Q: The target is the sporulation initiation factor Spo0A C-terminal domain-containing protein from Neglectibacter timonensis.

Target sequence: MTNSTGTAGGLLDRVAKHRTRIGYGYLETAVELVIRKGVFPAKGLMKLYGEIAEREKKSARTVSRDIARAVEDLWECGDVKLLQKLLDRQMISGTSPGETIFLLANYLSGGKIRLK

Starting minibinder: SEEEEENELLVFAASTYMEYSPDPEEVKKEYEEVLKDLEESGNEKFVEELKKKYAEYLEKQKKKQQ

In silico complex, binder last:
């Protein structure tokens, strides 16, 4: 099976209805950082958000809240069926921000994200 | 709690490898790293959950080999 390795931005463009909300930009950046690092920081999510916050001149709490709202919007208003098909996980829905970041990063990297 | 959410996330991520990775040795390595982390932090509930998921994974792998 050929695994399409699109970009985080391209994937979100396809599935997010309210794509221009600022939290989608932070979510996109979070996913890109995890892919670039090759490591998912399960116990360091706030540090990851802090990296984004520093670049955006925001607080980590603001980034976290905006990402959470974007993730909520994604599952409530987005093209969930397309997202489930792309992720090959028909029973997945309503994932937390951290779970969503991991799923997207793992999918887009072709399963190359290490844990820790 | 925040610690509980982090542990849930670790188990979630490890189980995702069990679903996606075509390489059983890679799955085993990631499983063992998460297991070690949970055991060192004393999170017996999550240790047992992770072990159950991995046992189920191994059973599925054996059936695929048949």
């Amino acid at each position: 099976m050929t695994n399409s390795t699109g970009t985080a931005g391209g994937l979100l463009d396809r599935v997010a209805k309210h794509r221009t909300r600022i939290g989608y930009g932070y979510l996109e950046t979070a996913v890109e950082l995890v892919i670039r690092k090759g490591v998912f920081p399960a116990k360091g999510l706030m540090k990851l958000y802090g990296e984004i916050a520093e670049r955006e001149k925001k607080s980590a709490r603001t980034v976290s809240r905006d990402i959470a709202r974007a993730v909520e919007d994604l599952w409530e208003c987005g093209d969930v069926k397309l997202l489930q098909k792309l992720l090959d996980r028909q029973m997945i829905s309503g994932t937390s921000p951290g779970e969503t970041i991991f799923l997207l990063a793992n999918y887009l990297s072709g399963g190359k994200i290490r844990l820790k | 709690s925040e610690e509980e959410e982090e542990n849930e996330l670790l188990v979630f991520a490890a189980s995702t490898y069990m679903e996606y990775s075509p390489d059983p040795e890679e799955v085993k390595k990631e499983y063992e790293e998460v297991l070690k982390d949970l055991e060192e932090s004393g999170n017996e509930k999550f240790v047992e959950e992770l072990k159950k998921k991995y046992a189920e994974y191994l059973e599925k792998q054996k059936k695929k080999q048949q």

A: Every structure and binding outcome here is a computed prediction, and none has been measured.

Q: The starting binder is our first template. Would the replacement Leu9Arg leave it worse at binding the target, or better?

A: Far worse, by prediction. Leu9, in the binder's first helix, nestles among the target's Phe40, Ala42, Leu45, Gly98 and Glu99. Arginine yields no reliable bound arrangement, probably because this largely nonpolar pocket accommodates a charge poorly.

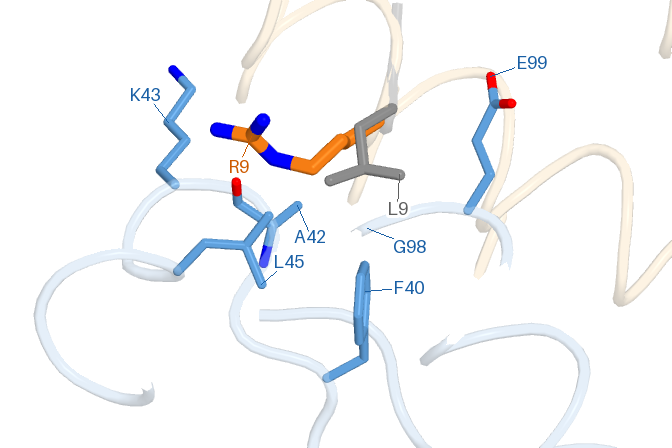
Leu9Arg laid onto the earlier pose near target Phe40, Leu45 and Glu99, with the old side chain gray, the new one orange and target residues blue. Throughout, dashed lines are the polar contacts of just the one model drawn; the description keeps to bonds found in a majority of the models.

Q: How would you describe the impact of Leu9Asp with Ala13Ser?

A: Strongly negative, most likely. Again the binder cannot be placed with confidence. Ala13 normally rests against the target's Phe102 and Leu115, so both replacements bring polar groups to greasy surfaces, though their effects cannot be separated here.

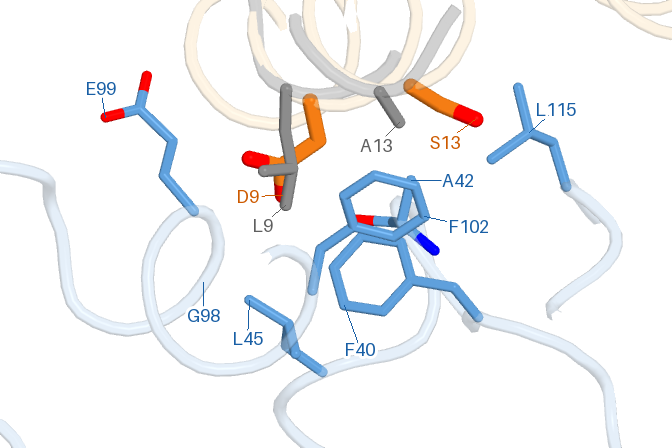
Leu9Asp and Ala13Ser laid onto the earlier pose, near target Phe40, Leu45, Phe102 and Leu115.

Q: I'm considering ordering Glu2Asp. Does it bind better or worse than the template?

A: Neither; predicted binding is about the same. Glu2, at the start of the first helix, only grazes the target's Met46, and the shorter aspartate makes no lasting contact. Little seems to depend on it.

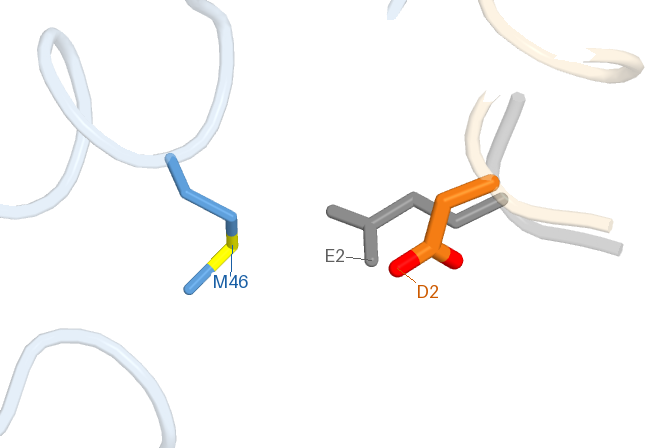
Glu2Asp beside target Met46.

Q: Claim: Glu26Phe and the template bind about equally. True or false?

A: False; the variant is predicted to bind far better and becomes the template. Glu26, in the second helix, brushes the target's Gly111, while phenylalanine brushes both Gly111 and Ile113. Such light contacts do not explain so large a gain.

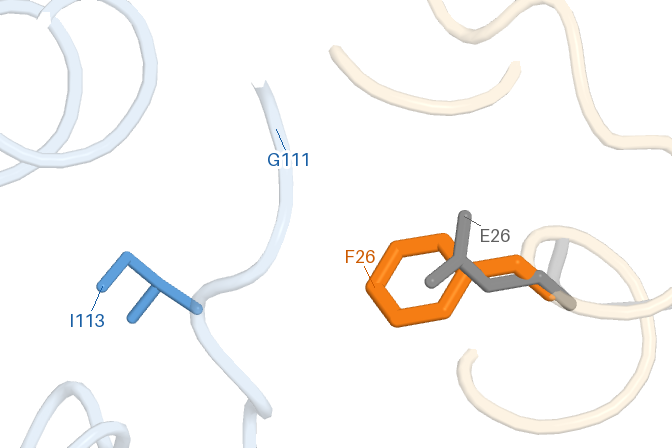
Glu26Phe near target Gly111 and Ile113.

Q: Hypothetically, would Thr16Val with Tyr20Leu help or hurt?

A: Neither, in the predictions. In the first helix, Thr16 hydrogen-bonds to the target's Arg89 and touches Phe102; valine trades that bond for contact with Leu103. Tyr20 lies against the target's Asp88 and Arg89 and bonds to the Asp88 backbone, whereas leucine only touches Asp88. The template stays.

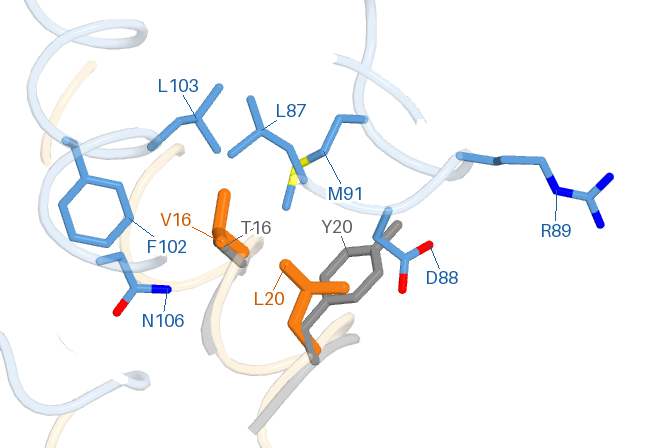
Thr16Val and Tyr20Leu near target Asp88, Arg89, Phe102 and Leu103.

Q: What is the impact of Thr16Val alone?

A: Negligible, most likely. Valine resembles threonine in shape but lacks its hydroxyl, and again touches the target's Phe102 and Leu103. The added nonpolar contact may offset the lost bond to Arg89.

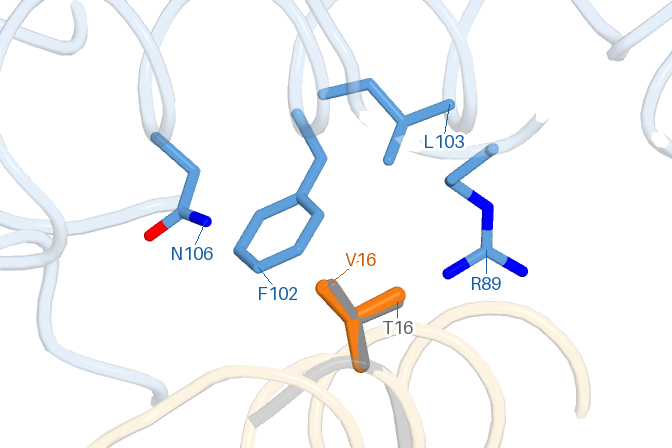
Thr16Val near target Arg89, Phe102 and Leu103.

Q: Suppose I order Leu9Met with Glu19Asp. Is that better or worse than the template?

A: Worse; predicted binding drops. Methionine keeps Leu9's partners except the target's Glu99. Further along the helix, Glu19 forms a salt bridge with the target's Arg89, which aspartate, one carbon shorter, loses. Either replacement could be responsible.

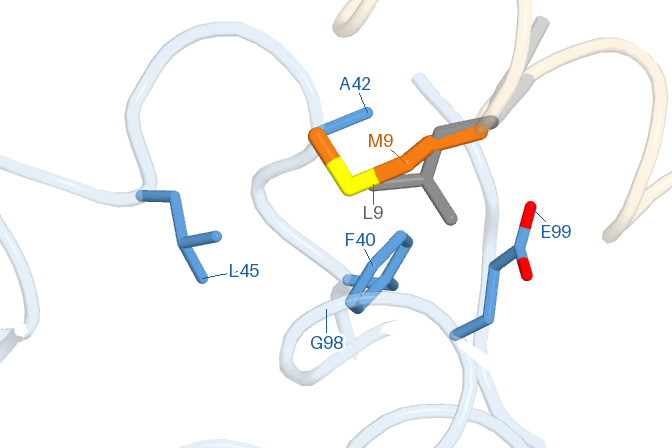
Leu9Met among target Phe40, Ala42, Leu45, Gly98 and Glu99.

Q: True or false: Leu9Asn binds about as well as the template.

A: False; it is expected to bind worse. Asparagine still touches the target's Phe40 and Gly98 and hydrogen-bonds to Ser96, but loses Ala42, Leu45 and Glu99. The new bond apparently cannot repay the loss of a hydrophobic side chain.

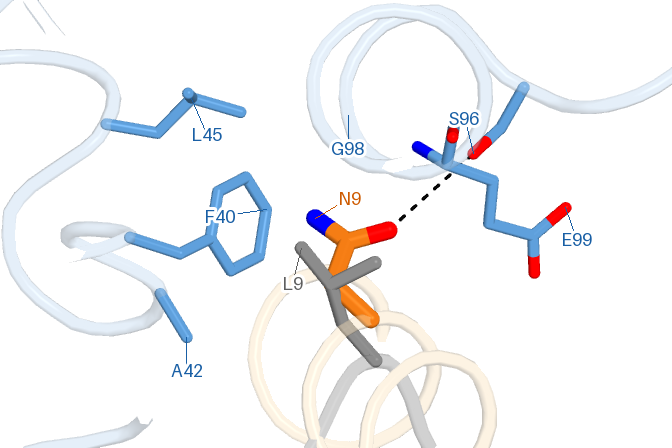
Leu9Asn near target Phe40, Leu45, Ser96 and Gly98.

Q: The next round brings Phe12Leu. Would the binder hold the target less well or more firmly?

A: Far less well, as modelled. Phe12, in the first helix, spreads across the target's Glu99, Phe102 and Leu103, while leucine reaches only Glu99. Being hydrophobic seems insufficient here without the ring's breadth.

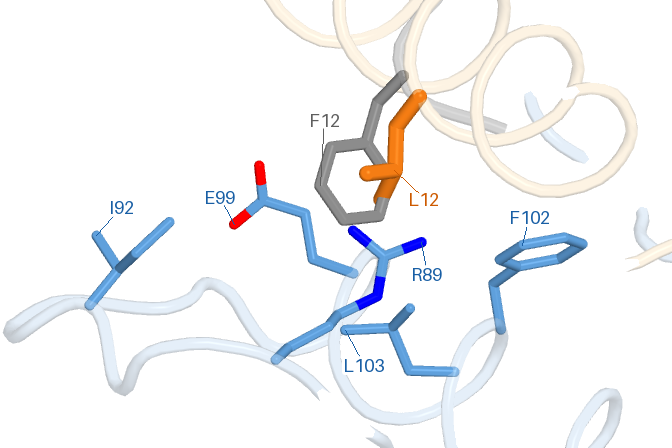
Phe12Leu near target Glu99, Phe102 and Leu103.

Q: How would you rate the impact of Tyr20Lys?

A: Probably negligible for predicted binding. Lysine keeps tyrosine's hydrogen bond to the target's Asp88 backbone and adds a salt bridge to that residue, but loses Arg89. Salt bridges open to water often add little, which may apply here.

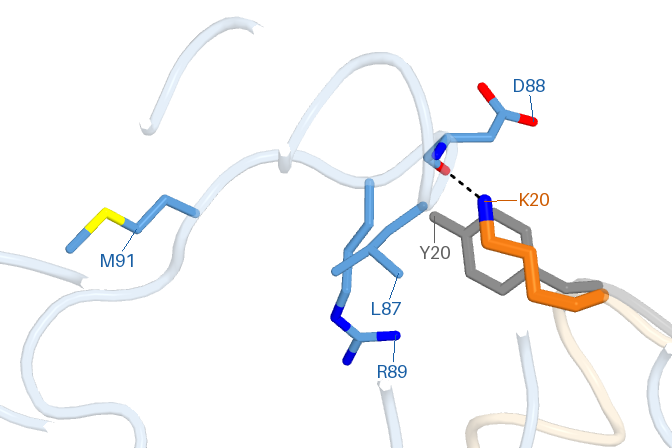
Tyr20Lys near target Asp88 and Arg89.

Q: If I order Ala13Val with Glu33Lys, should I expect better or worse binding?

A: Better; predicted binding improves, and this becomes the template, retaining Phe26. Valine keeps alanine's contacts with the target's Phe102 and Leu115 and also reaches Phe40, plausibly filling spare room. In the second helix, Glu33 only skims the target's Lys116, whereas lysine lies along Leu115 and hydrogen-bonds to its backbone. Neither replacement can be credited alone.

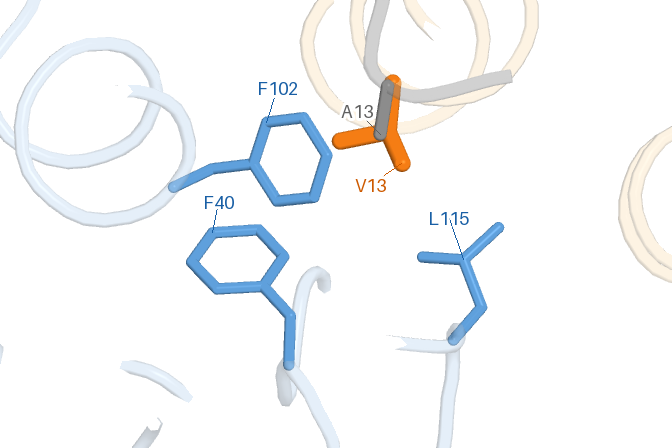
Ala13Val among target Phe40, Phe102 and Leu115.

Q: Claim: Tyr20Val and the new template bind about equally. Is that so?

A: True, by prediction. Valine keeps contact with the target's Arg89 but gives up Asp88, backbone hydrogen bond included. That bond therefore looks dispensable.

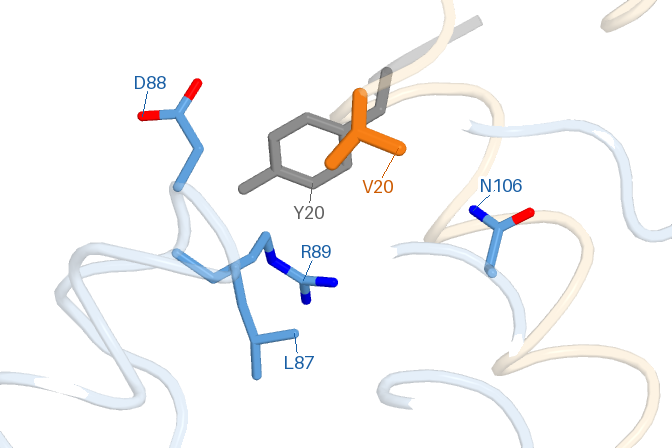
Tyr20Val near target Asp88 and Arg89.

Q: Hypothetically, would Glu6His with Phe26Leu strengthen or weaken binding?

A: Weaken it, the predictions say. Glu6, early in the first helix, leans on the target's Lys43; histidine only grazes Lys43 and Ala42, and binder Leu10 loses Lys43 too. Phe26 lies against the target's Arg114 in this template, as does leucine. Losing the acid or the ring beside these positive residues could each matter.

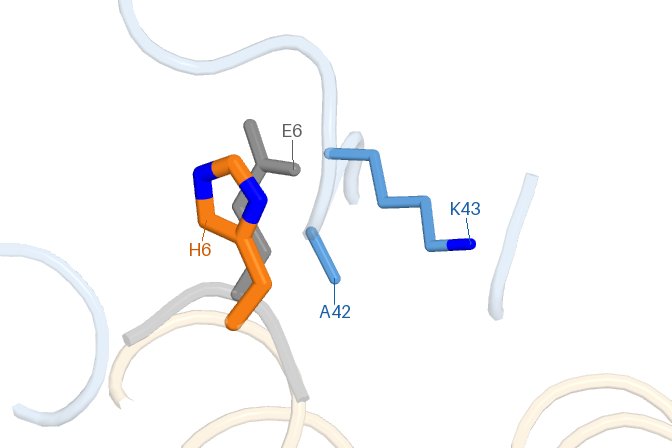
Glu6His near target Ala42 and Lys43.

Q: How would you describe the impact of Phe12Tyr with Phe26Tyr?

A: Strongly negative, most likely. Phe12 here touches the target's Thr95, Glu99 and Leu103, and tyrosine loses Thr95. Tyr26 keeps the target's Arg114 and gains a hydrogen bond to the Ile113 backbone. A poorly accommodated hydroxyl at position 12 is a plausible cause, but neither replacement appears alone.

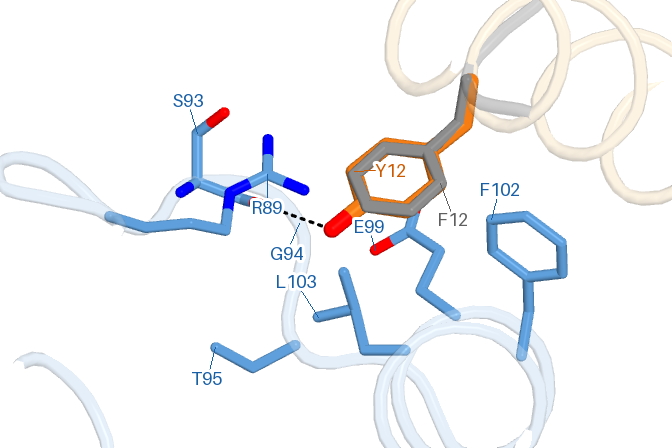
Phe12Tyr near target Thr95, Glu99 and Leu103.

Q: I'm weighing an order of Tyr17Phe. Does it bind better or worse?

A: Neither; computed binding is about level. Tyr17, in the first helix, contacts the target's Phe102 and Leu115 and hydrogen-bonds to the backbone of Ile113 and Leu115. Phenylalanine loses those bonds but touches all three residues, suggesting that the ring is sufficient.

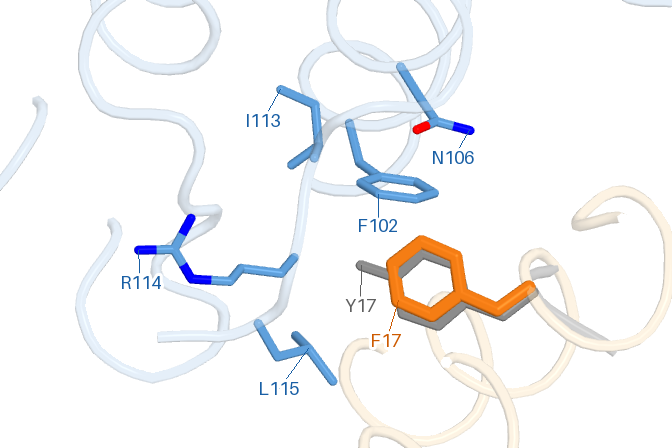
Tyr17Phe near target Phe102, Ile113 and Leu115.

Q: Claim: Val13Tyr with Glu30Gln binds about like the template. True or false?

A: False; predicted binding is far worse. Tyrosine keeps valine's partners and adds the target's Ala42, but binder Leu9 loses Phe40, Ala42 and Leu45, as though crowded out. In the second helix, glutamine keeps Glu30's bond to the target's Leu115 backbone but loses Arg114. Either replacement may contribute.

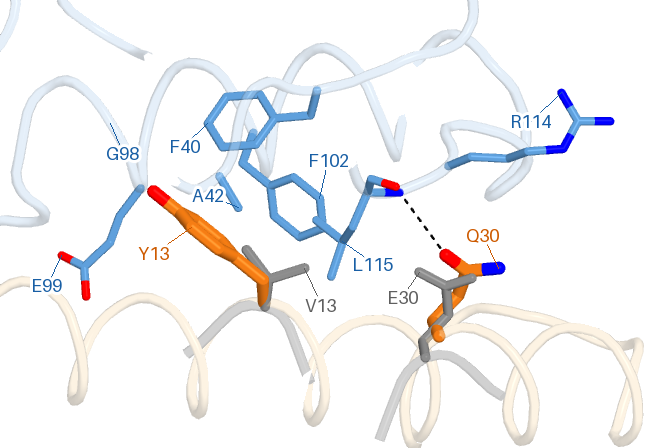
Val13Tyr and Glu30Gln near target Phe40, Ala42, Phe102, Arg114 and Leu115.

Q: Would Leu9Ile with Tyr20Met loosen or tighten this binder's grip?

A: Neither, as computed. Isoleucine retains only the target's Phe40 and Ala42, and methionine keeps Arg89 but not Asp88. The reduced contacts do not explain the unchanged outcome, though a branched hydrophobic residue may be enough at position 9.

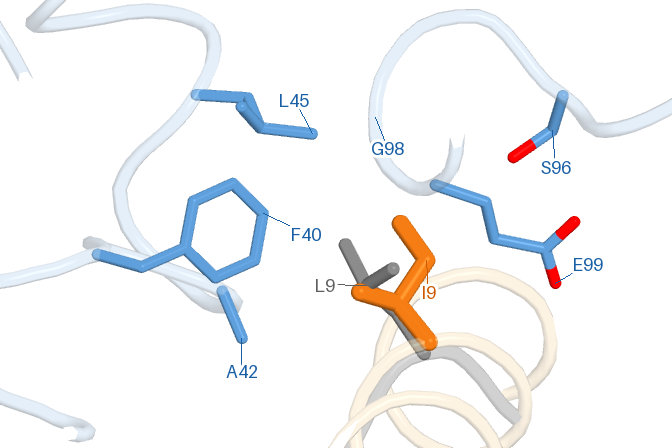
Leu9Ile near target Phe40, Ala42 and Leu45.

Q: And the impact of Leu9Asp alone?

A: Strongly negative, most likely. Of leucine's partners, aspartate stays in contact only with the target's Gly98, and its charge sits near the like charge of Glu99. Lost hydrophobic contact and repulsion probably act together.

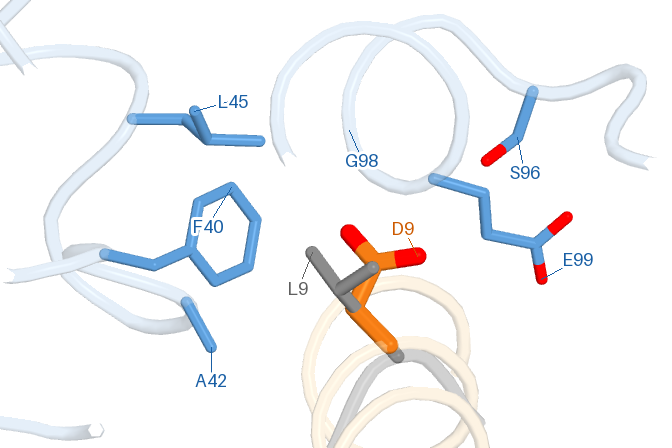
Leu9Asp near target Phe40, Gly98 and Glu99.

Q: Which design is best overall?

A: The one carrying Ala13Val, Glu26Phe and Glu33Lys, which is predicted to bind far better than the start and has a confidently modelled interface.

Its sequence: SEEEEENELLVFVASTYMEYSPDPEFVKKEYEKVLKDLEESGNEKFVEELKKKYAEYLEKQKKKQQ

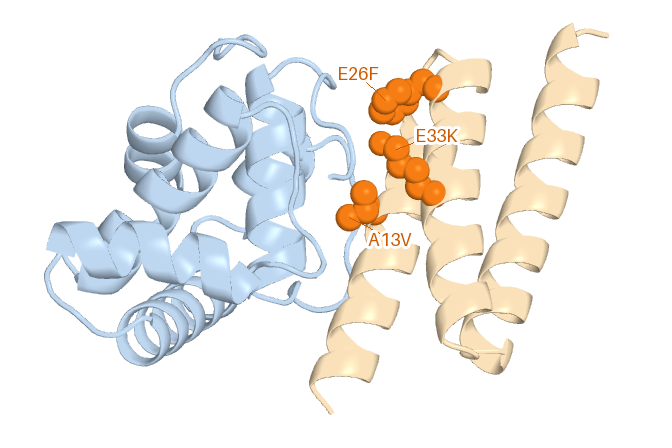
The whole final complex, with the target pale blue, the binder pale orange and side chains that differ from the start as orange spheres.

Q: What does this target want from a binder?

A: The predictions favor a hydrophobic face on the first helix, covering the target's Phe40, Ala42, Leu45, Phe102, Leu103 and Leu115. That means leucine, or perhaps isoleucine, at binder position 9, phenylalanine at 12, a compact residue such as valine at 13, and tyrosine or phenylalanine at 17.

On the second helix, they favor phenylalanine over glutamate at 26, beside the target's Arg114, while Glu30 and Lys33 bond to the target's Leu115 backbone. The binder's Glu6 and Asp37 meet target Lys43, and Glu19 meets target Arg89, though no round isolates their value. Binder positions 2, 16 and 20 tolerate the replacements tried.

The predictions argue against polar or charged residues at binder position 9 and leucine at 12 and, less certainly because they come in pairs, against tyrosine at 12 or 13.